Student: A phenylalanine sits in a loop of the target, YycO from Bacillales, facing an 80-residue minibinder. How do they meet?

The target is: MGGNSSNEKKSHYLNAKKLNKKIKKGHFFYTPSSTYGANHGHVGLFYSKTAIVESVPGSGVRRISVSKRRVDNKGAVLKSVTVSTKKRDAAANWANSRVGKDKYSTNFFNNRTTSHYGDKNCSKLIWSAYKLKAHIDLDNDKGKGVYPRDIRDSKLTKKVATI

The starting binder is: DIWDEIAKELERIAKKYKKDGIFIQLAFLSRLEKNLGIPEFKEKGVTKEMAEDLEKLAKKMSIEEQKEMVKELRKAGFYQ

Predicted complex (target, then binder):
Amino acid sequence: MGGNSSNEKKSHYLNAKKLNKKIKKGHFFYTPSSTYGANHGHVGLFYSKTAIVESVPGSGVRRISVSKRRVDNKGAVLKSVTVSTKKRDAAANWANSRVGKDKYSTNFFNNRTTSHYGDKNCSKLIWSAYKLKAHIDLDNDKGKGVYPRDIRDSKLTKKVATI
Amino acid sequence: DIWDEIAKELERIAKKYKKDGIFIQLAFLSRLEKNLGIPEFKEKGVTKEMAEDLEKLAKKMSIEEQKEMVKELRKAGFYQ
């Protein structure tokens, strides 16, 4: 699920004030996120210090202000992808090009083989951006599904900060 | 292939019953678990009509395909 925070009282704004110097284009965040008890998580890509591109239920691929995004109080992290700045920029630009075009999909279990340009969930968006523009595979487990935790735990990423 | 077909059909069923796709996936997981004789997820709100649609979909899969799909769905952390 590339969806919403599950509980307002157990979440906080992704406070850019303390993270602003650490947020860079092509970085991403992971936050815990659950639907019907399924703890699938969520990932979103930073297009800039102030804008996030992500795929979410209802909107599909959208751009939202960092100041408006909430994350879980526990377990949210800011991550970098360990490629050149040029490749991170290209990945973010590609993801941004899908804003308003691609709808949301709940298909986690075989989204590795679905079109990069079709309906997509949160993890598929980031995975496709880096697959196409950086020629890397952020999903190390080689399963049919690309999950938010695979993106978070990829050896091709590193923690920048706790959110 | 069968995985693409199942994914499309689960999305169609979610639209038919106006249910969240994650809910339908959990209901399908429960159907597969029942068919395989293993502990099943019990989700409130699965109607008889919905269960019949999910069973019809499950019948398109071999037993081995059903086992593999159960592993993949559980891998997503659908159970805590």

Tutor: Every structure and outcome here is computed, not measured. That residue, Phe109, lies against binder Trp3, Leu10 and Met69, among others. Target Tyr36 meets the binder's second helix, and target Tyr147 its fourth. The starting binder is our reference until a design improves on it.

Student: What does the binder substitution p.Phe23Tyr do?

Tutor: Phe23, in helix 2, rests against target Tyr36. Computed binding is essentially unchanged, so the reference stays. Tyrosine keeps that contact, and its hydroxyl apparently adds little.

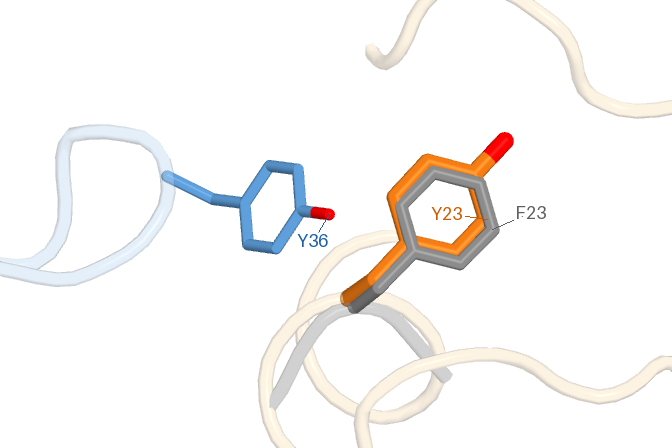
The p.Phe23Tyr substitution beside target Tyr36, with the old side chain gray, the new one orange and the target blue. In every panel, a dashed line is a polar contact in that particular model; only those that persist from model to model count as bonds in the text.

Student: And p.Trp3Asn/p.Lys75Gln/p.Phe78Asn?

Tutor: Trp3 touches target Phe109, Asn110 and Lys144; Lys75 pairs with target Asp141 and touches Tyr147; Phe78 meets target Ala38. The predicted loss is large. No reliable pose emerges, so lost aromatic surface and charge are only plausible causes.

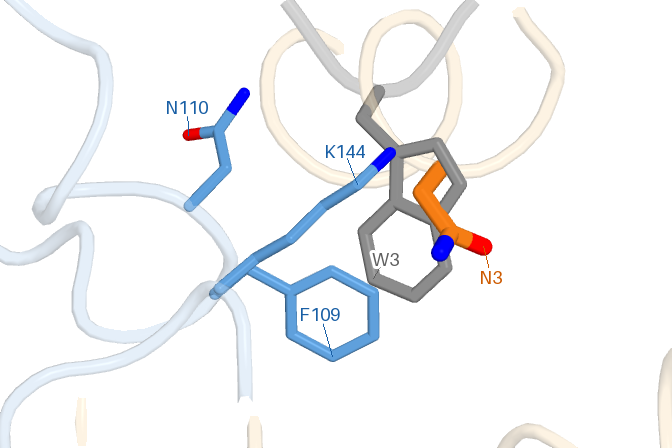
Binder p.Trp3Asn with target Phe109, Asn110 and Lys144.

Student: What about p.Met69His?

Tutor: Met69, in helix 4, leans on target Phe109. This design is predicted to bind much more tightly and becomes the reference. Histidine keeps the contact, while binder Ile6 reaches Phe109 and binder Gln25 hydrogen-bonds to the target's Phe108 backbone. Some contacts with target Asn110 disappear, suggesting that the benefit comes from resettling the interface.

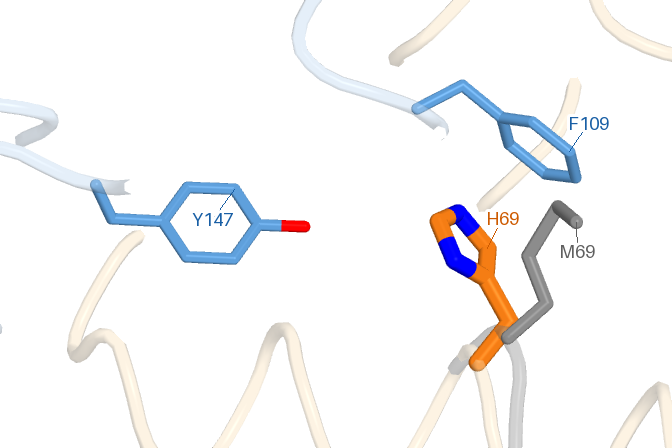
Binder p.Met69His with target Phe109 and Tyr147, the old binder overlaid on the new pose.

Student: How does p.Lys67Arg/p.Tyr79His fare?

Tutor: Neither original residue consistently touches the target. The pair is expected to enhance affinity and is carried forward. Arg67 makes no steady contact, and His79 only grazes target Gly37, Ala38 and Arg149. The effect may be indirect, since the nearby binder backbone gains hydrogen bonds to target Asn39 and Arg149.

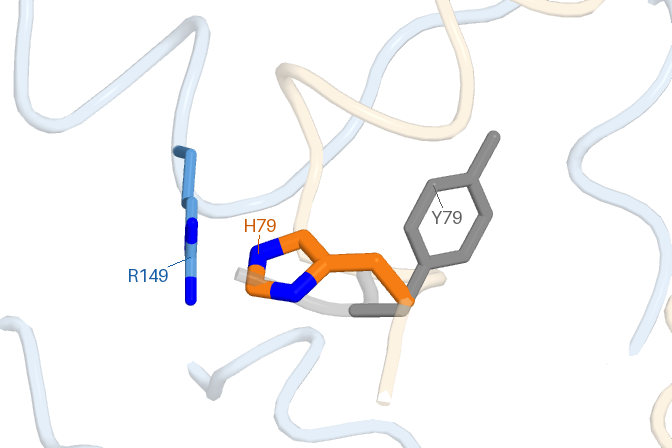
Binder p.Tyr79His near target Arg149.

Student: What happens with p.Glu43Met/p.Gly77Tyr?

Tutor: Glu43 brushes target Tyr36, and Gly77 bonds backbone to backbone with target Asn39. Computed binding goes down sharply. Yet Met43 lies against Tyr36, and Tyr77 keeps the bond while touching target Ala38 and His40. These contacts don't explain the loss; perhaps the binder loop needs glycine's flexibility.

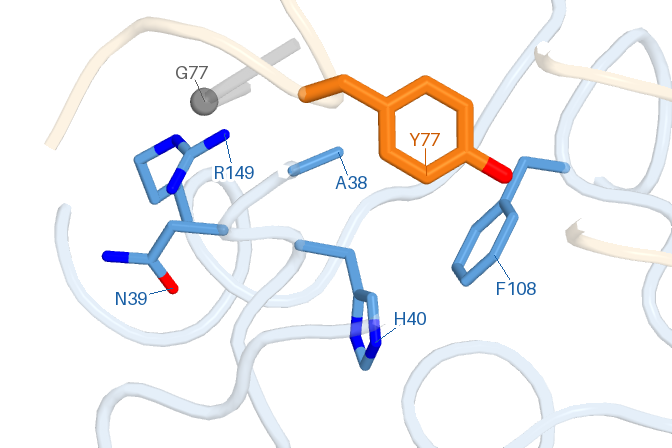
Binder p.Gly77Tyr among target Ala38, Asn39, His40, Phe108 and Arg149.

Student: And p.Ala7Gly/p.Gly21Ala/p.Gln25Ile?

Tutor: Ala7 touches target Asn110, Gly21 grazes target Thr106, and Gln25 hydrogen-bonds to the target backbone at Thr106, Phe108 and Phe109. This design is predicted to bind more weakly. Gly7 makes little contact, although Ala21 gains some. Ile25 lies against both phenylalanines, but its hydrocarbon side chain cannot replace glutamine's hydrogen bonds, a likely cost.

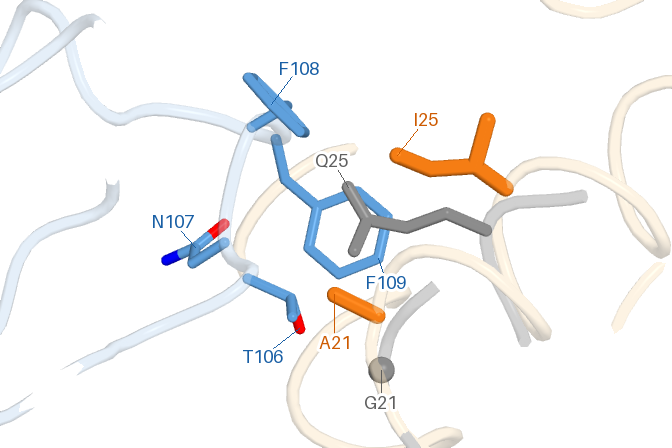
Binder p.Gln25Ile/p.Gly21Ala with target Thr106, Asn107, Phe108 and Phe109.

Student: What of p.Glu43Ile/p.Gly77Thr?

Tutor: Again, Glu43 skims target Tyr36 and Gly77 bonds to target Asn39. A large predicted loss follows. Ile43 has no steady partner, and Thr77 touches target Ala38 without the backbone bond. Glycine may suit this loop best, though both designs replacing it also change position 43.

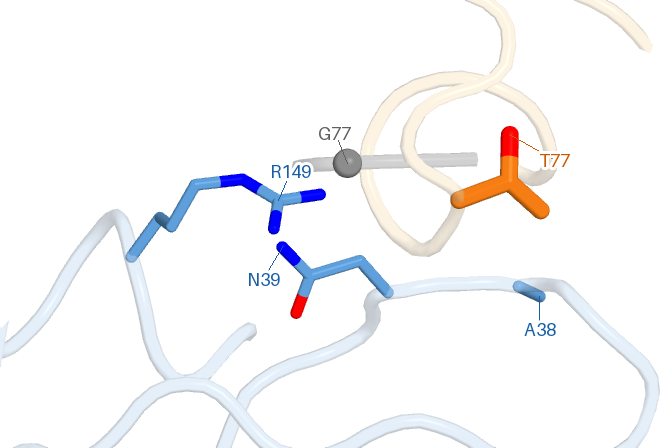
Binder p.Gly77Thr with target Ala38, Asn39 and Arg149.

Student: How about p.Phe41Asp/p.Lys75Ser/p.Phe78Met?

Tutor: Phe41 touches target Ala38, the Lys75 backbone bonds to target Arg149, and Phe78 nestles among target Ala38, His40, Phe108 and Tyr147. The combination is expected to reduce affinity. Asp41 loses contact, Ser75 merely brushes Arg149, and Met78 keeps every partner except Ala38. Uncovering that small nonpolar residue may contribute.

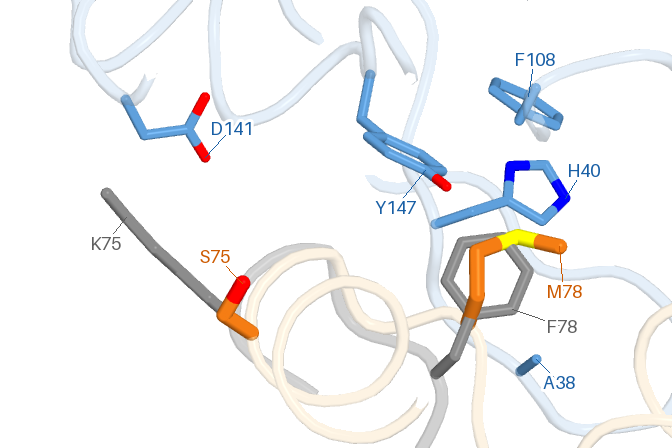
Binder p.Phe78Met/p.Lys75Ser with target Ala38, His40, Phe108, Asp141 and Tyr147.

Student: What does p.Ile38Leu do?

Tutor: Binder Ile38 sits in a loop without lasting target contact. The substitution is predicted to be harmless, but the reference stays. Leucine finds no partner either, probably why this conservative swap matters little.

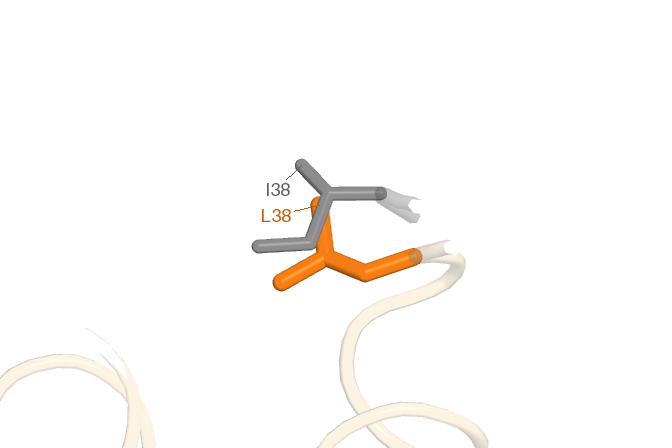
Binder p.Ile38Leu, with no target residue close enough to draw.

Student: And p.Glu40Pro/p.Phe41Tyr/p.Leu73Met?

Tutor: Glu40 has no steady target partner, Phe41 touches target Ala38, and Leu73 meets target Tyr147. Computed binding goes up, making this the reference. Tyr41 keeps the ring contact and hydrogen-bonds to the target backbone at Tyr36 and Ala38. Pro40 stays unengaged, Met73 only grazes Tyr147, and binder Lys75 regains its salt bridge with target Asp141. The new hydroxyl is an attractive explanation, but its effect isn't isolated.

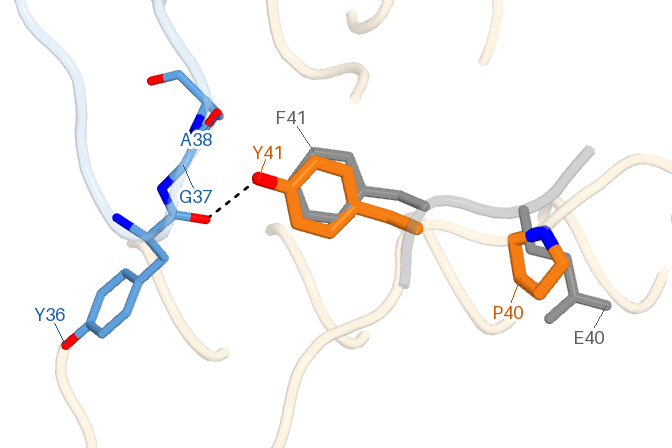
Binder p.Phe41Tyr/p.Glu40Pro beside target Tyr36, Gly37 and Ala38.

Student: What comes of p.Leu26Glu/p.Glu72Val?

Tutor: Leu26 covers target Tyr36 and Ala38. Glu72 touches target Gly143 and Tyr147 and bonds to the Gly145 backbone, despite sitting near the target's negative Asp141. The pair is predicted to be very harmful. Glu26 retains only Ala38, Val72 only Tyr147, and binder Tyr41 loses its hydrogen bonds. Lost bonds and a charge on a nonpolar patch probably outweigh any relief from repulsion.

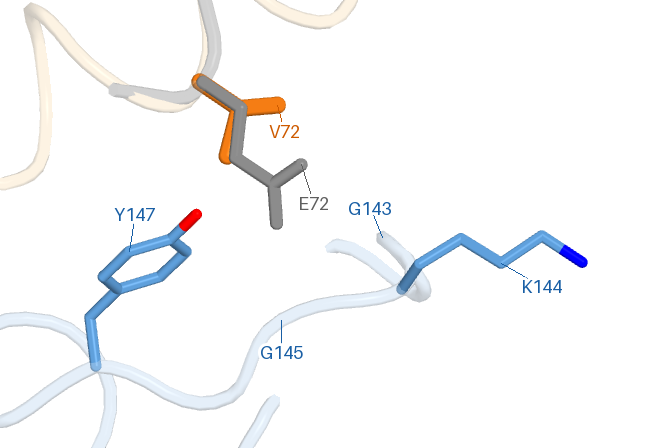
Binder p.Glu72Val with target Gly143, Lys144, Gly145 and Tyr147.

Student: How does p.Phe23Gly/p.Ala76Leu compare?

Tutor: Phe23 rests on target Tyr36; Ala76 touches target Tyr147 and bonds through its backbone to target Arg149. Predicted binding is much weaker. Gly23 scarcely reaches Tyr36, while Leu76 keeps alanine's contacts and adds target His40. Glycine may loosen the helix as well as remove the ring, or leucine may crowd the interface.

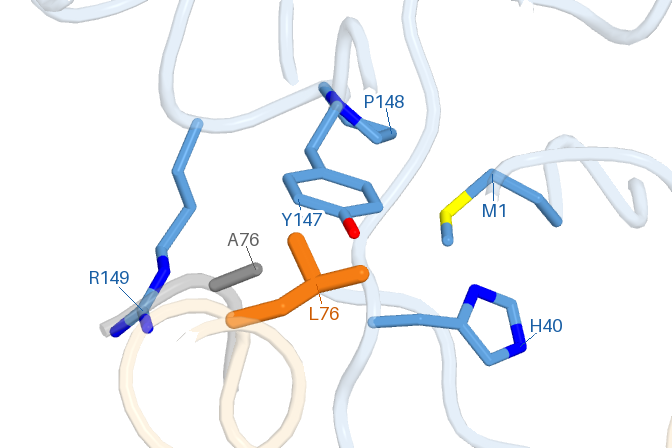
Binder p.Ala76Leu with target Met1, His40, Tyr147, Pro148 and Arg149.

Student: And p.Trp3Gln/p.Tyr41Trp/p.His69Trp?

Tutor: Trp3 and His69 both touch target Phe109, Trp3 also meets target Lys144, and Tyr41 bonds to the target backbone at Tyr36 and Ala38. Computed binding falls steeply. Gln3 keeps only Lys144, Trp41 just skims Tyr36, and Trp69 still meets Phe109. Losing the ring at 3 and the hydroxyl at 41 could both matter.

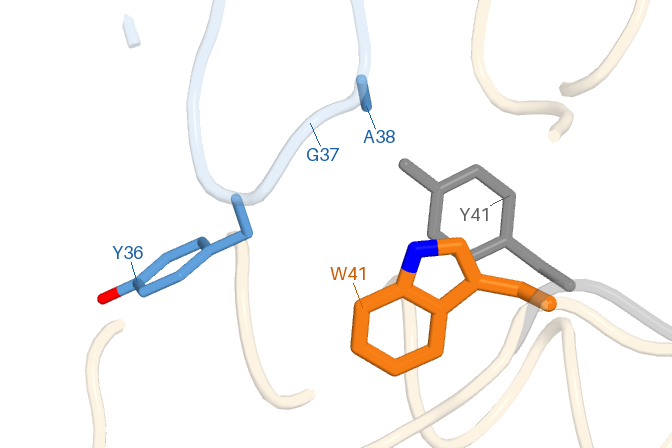
Binder p.Tyr41Trp beside target Tyr36, Gly37 and Ala38.

Student: What about p.Trp3Leu/p.Glu72Gln?

Tutor: Trp3 spans target Phe109 and Lys144, while Glu72 bonds to the target's Gly145 backbone near Asp141. This is expected to reduce affinity greatly. Leu3 keeps both partners, but Gln72 loses the bond and hardly touches that loop. Glutamate may be the better hydrogen-bond acceptor here, though leucine's smaller surface could also count.

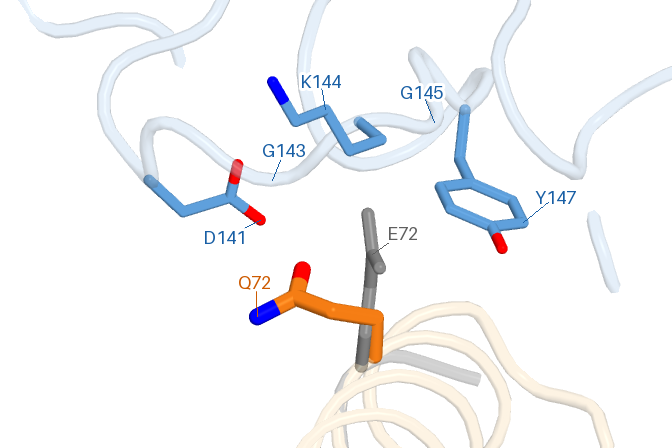
Binder p.Glu72Gln with target Asp141, Gly143, Lys144, Gly145 and Tyr147.

Student: What happens with p.Ile6Met/p.Lys75Asn/p.Phe78His?

Tutor: Ile6 touches target Phe109, Lys75 engages target Asp141 and Arg149, and Phe78 sits among target Ala38, His40, Phe108 and Tyr147. The design is predicted to bind far more weakly. Met6 keeps its contact, but Asn75 disengages and the more polar His78 retains only Tyr147, likely loosening this end of the interface.

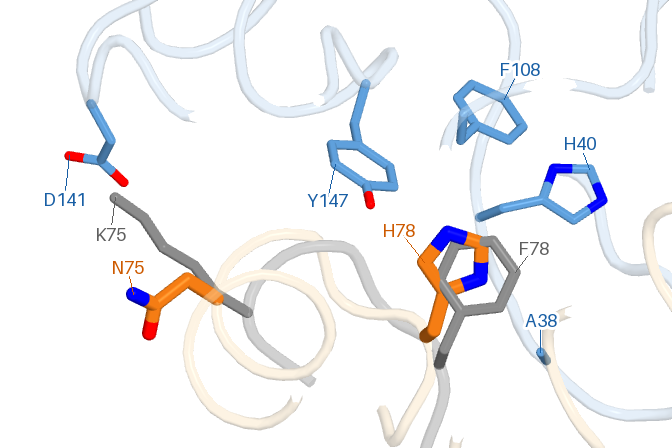
Binder p.Phe78His/p.Lys75Asn with target Ala38, His40, Phe108, Asp141 and Tyr147.

Student: And p.Ala7Glu/p.Lys75Arg?

Tutor: Ala7 touches target Phe109; Lys75 pairs with target Asp141 and bonds through its backbone to Arg149. The result is a large predicted loss. Glu7 lies against target Asn107 and Phe109, while Arg75 switches to target Asp150, close to the target's positive Lys142. That repulsion, or a carboxylate beside the phenylalanine, may be responsible.

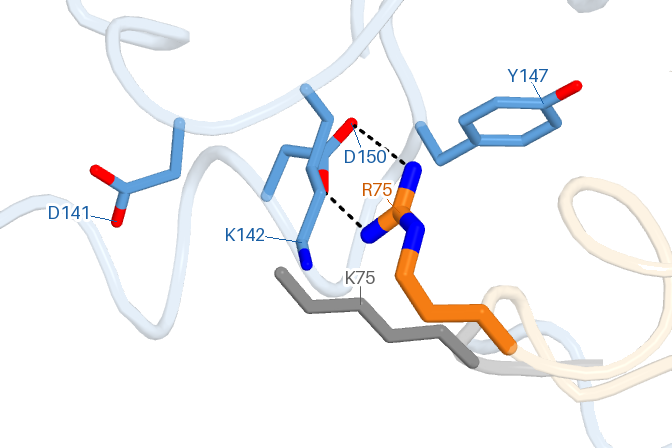
Binder p.Lys75Arg with target Asp141, Lys142, Tyr147 and Asp150.

Student: Which design is best overall?

Tutor: The one carrying p.Glu40Pro/p.Phe41Tyr/p.Lys67Arg/p.Met69His/p.Leu73Met/p.Tyr79His. Its interface is confidently modelled, and it is predicted to bind much more tightly than the start.

Its sequence is: DIWDEIAKELERIAKKYKKDGIFIQLAFLSRLEKNLGIPPYKEKGVTKEMAEDLEKLAKKMSIEEQREHVKEMRKAGFHQ

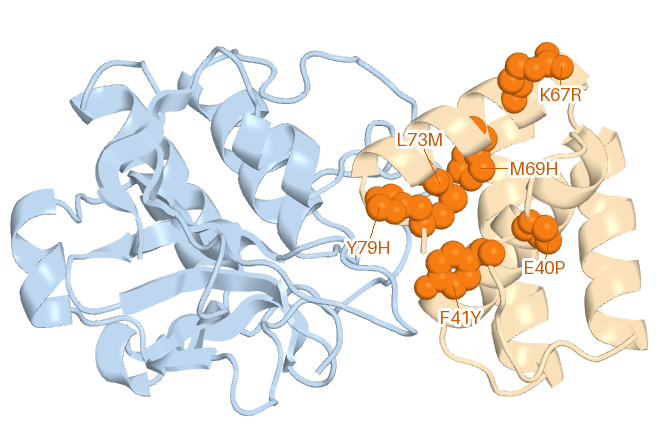
The whole final complex, with the target pale blue, the binder pale orange and side chains differing from the start as orange spheres.

Student: So what does this target want from a binder?

Tutor: The predictions favor surrounding target Phe109 with nonpolar Trp3, Ile6, Ala7 and Leu10, plus His69, the only substitution predicted to help when made alone. They favor hydrophobic Ile22 and Leu26 and an aromatic residue at 23 over target Tyr36, with Phe78 against target Phe108 and Tyr147. Binder Gln25, Tyr41 and Glu72 supply side-chain hydrogen bonds to the target's loop backbones, Lys75 pairs with target Asp141, and small Ala76 and Gly77 bond through their own backbones.

The warnings come from combined substitutions, so individual blame is uncertain. Still, the predictions disfavor adding bulk at binder positions 76 and 77, putting negative charge at 7, 26 or 41, and stripping away interface rings. They also caution against assuming that glutamine can stand in for Glu72, or arginine for Lys75.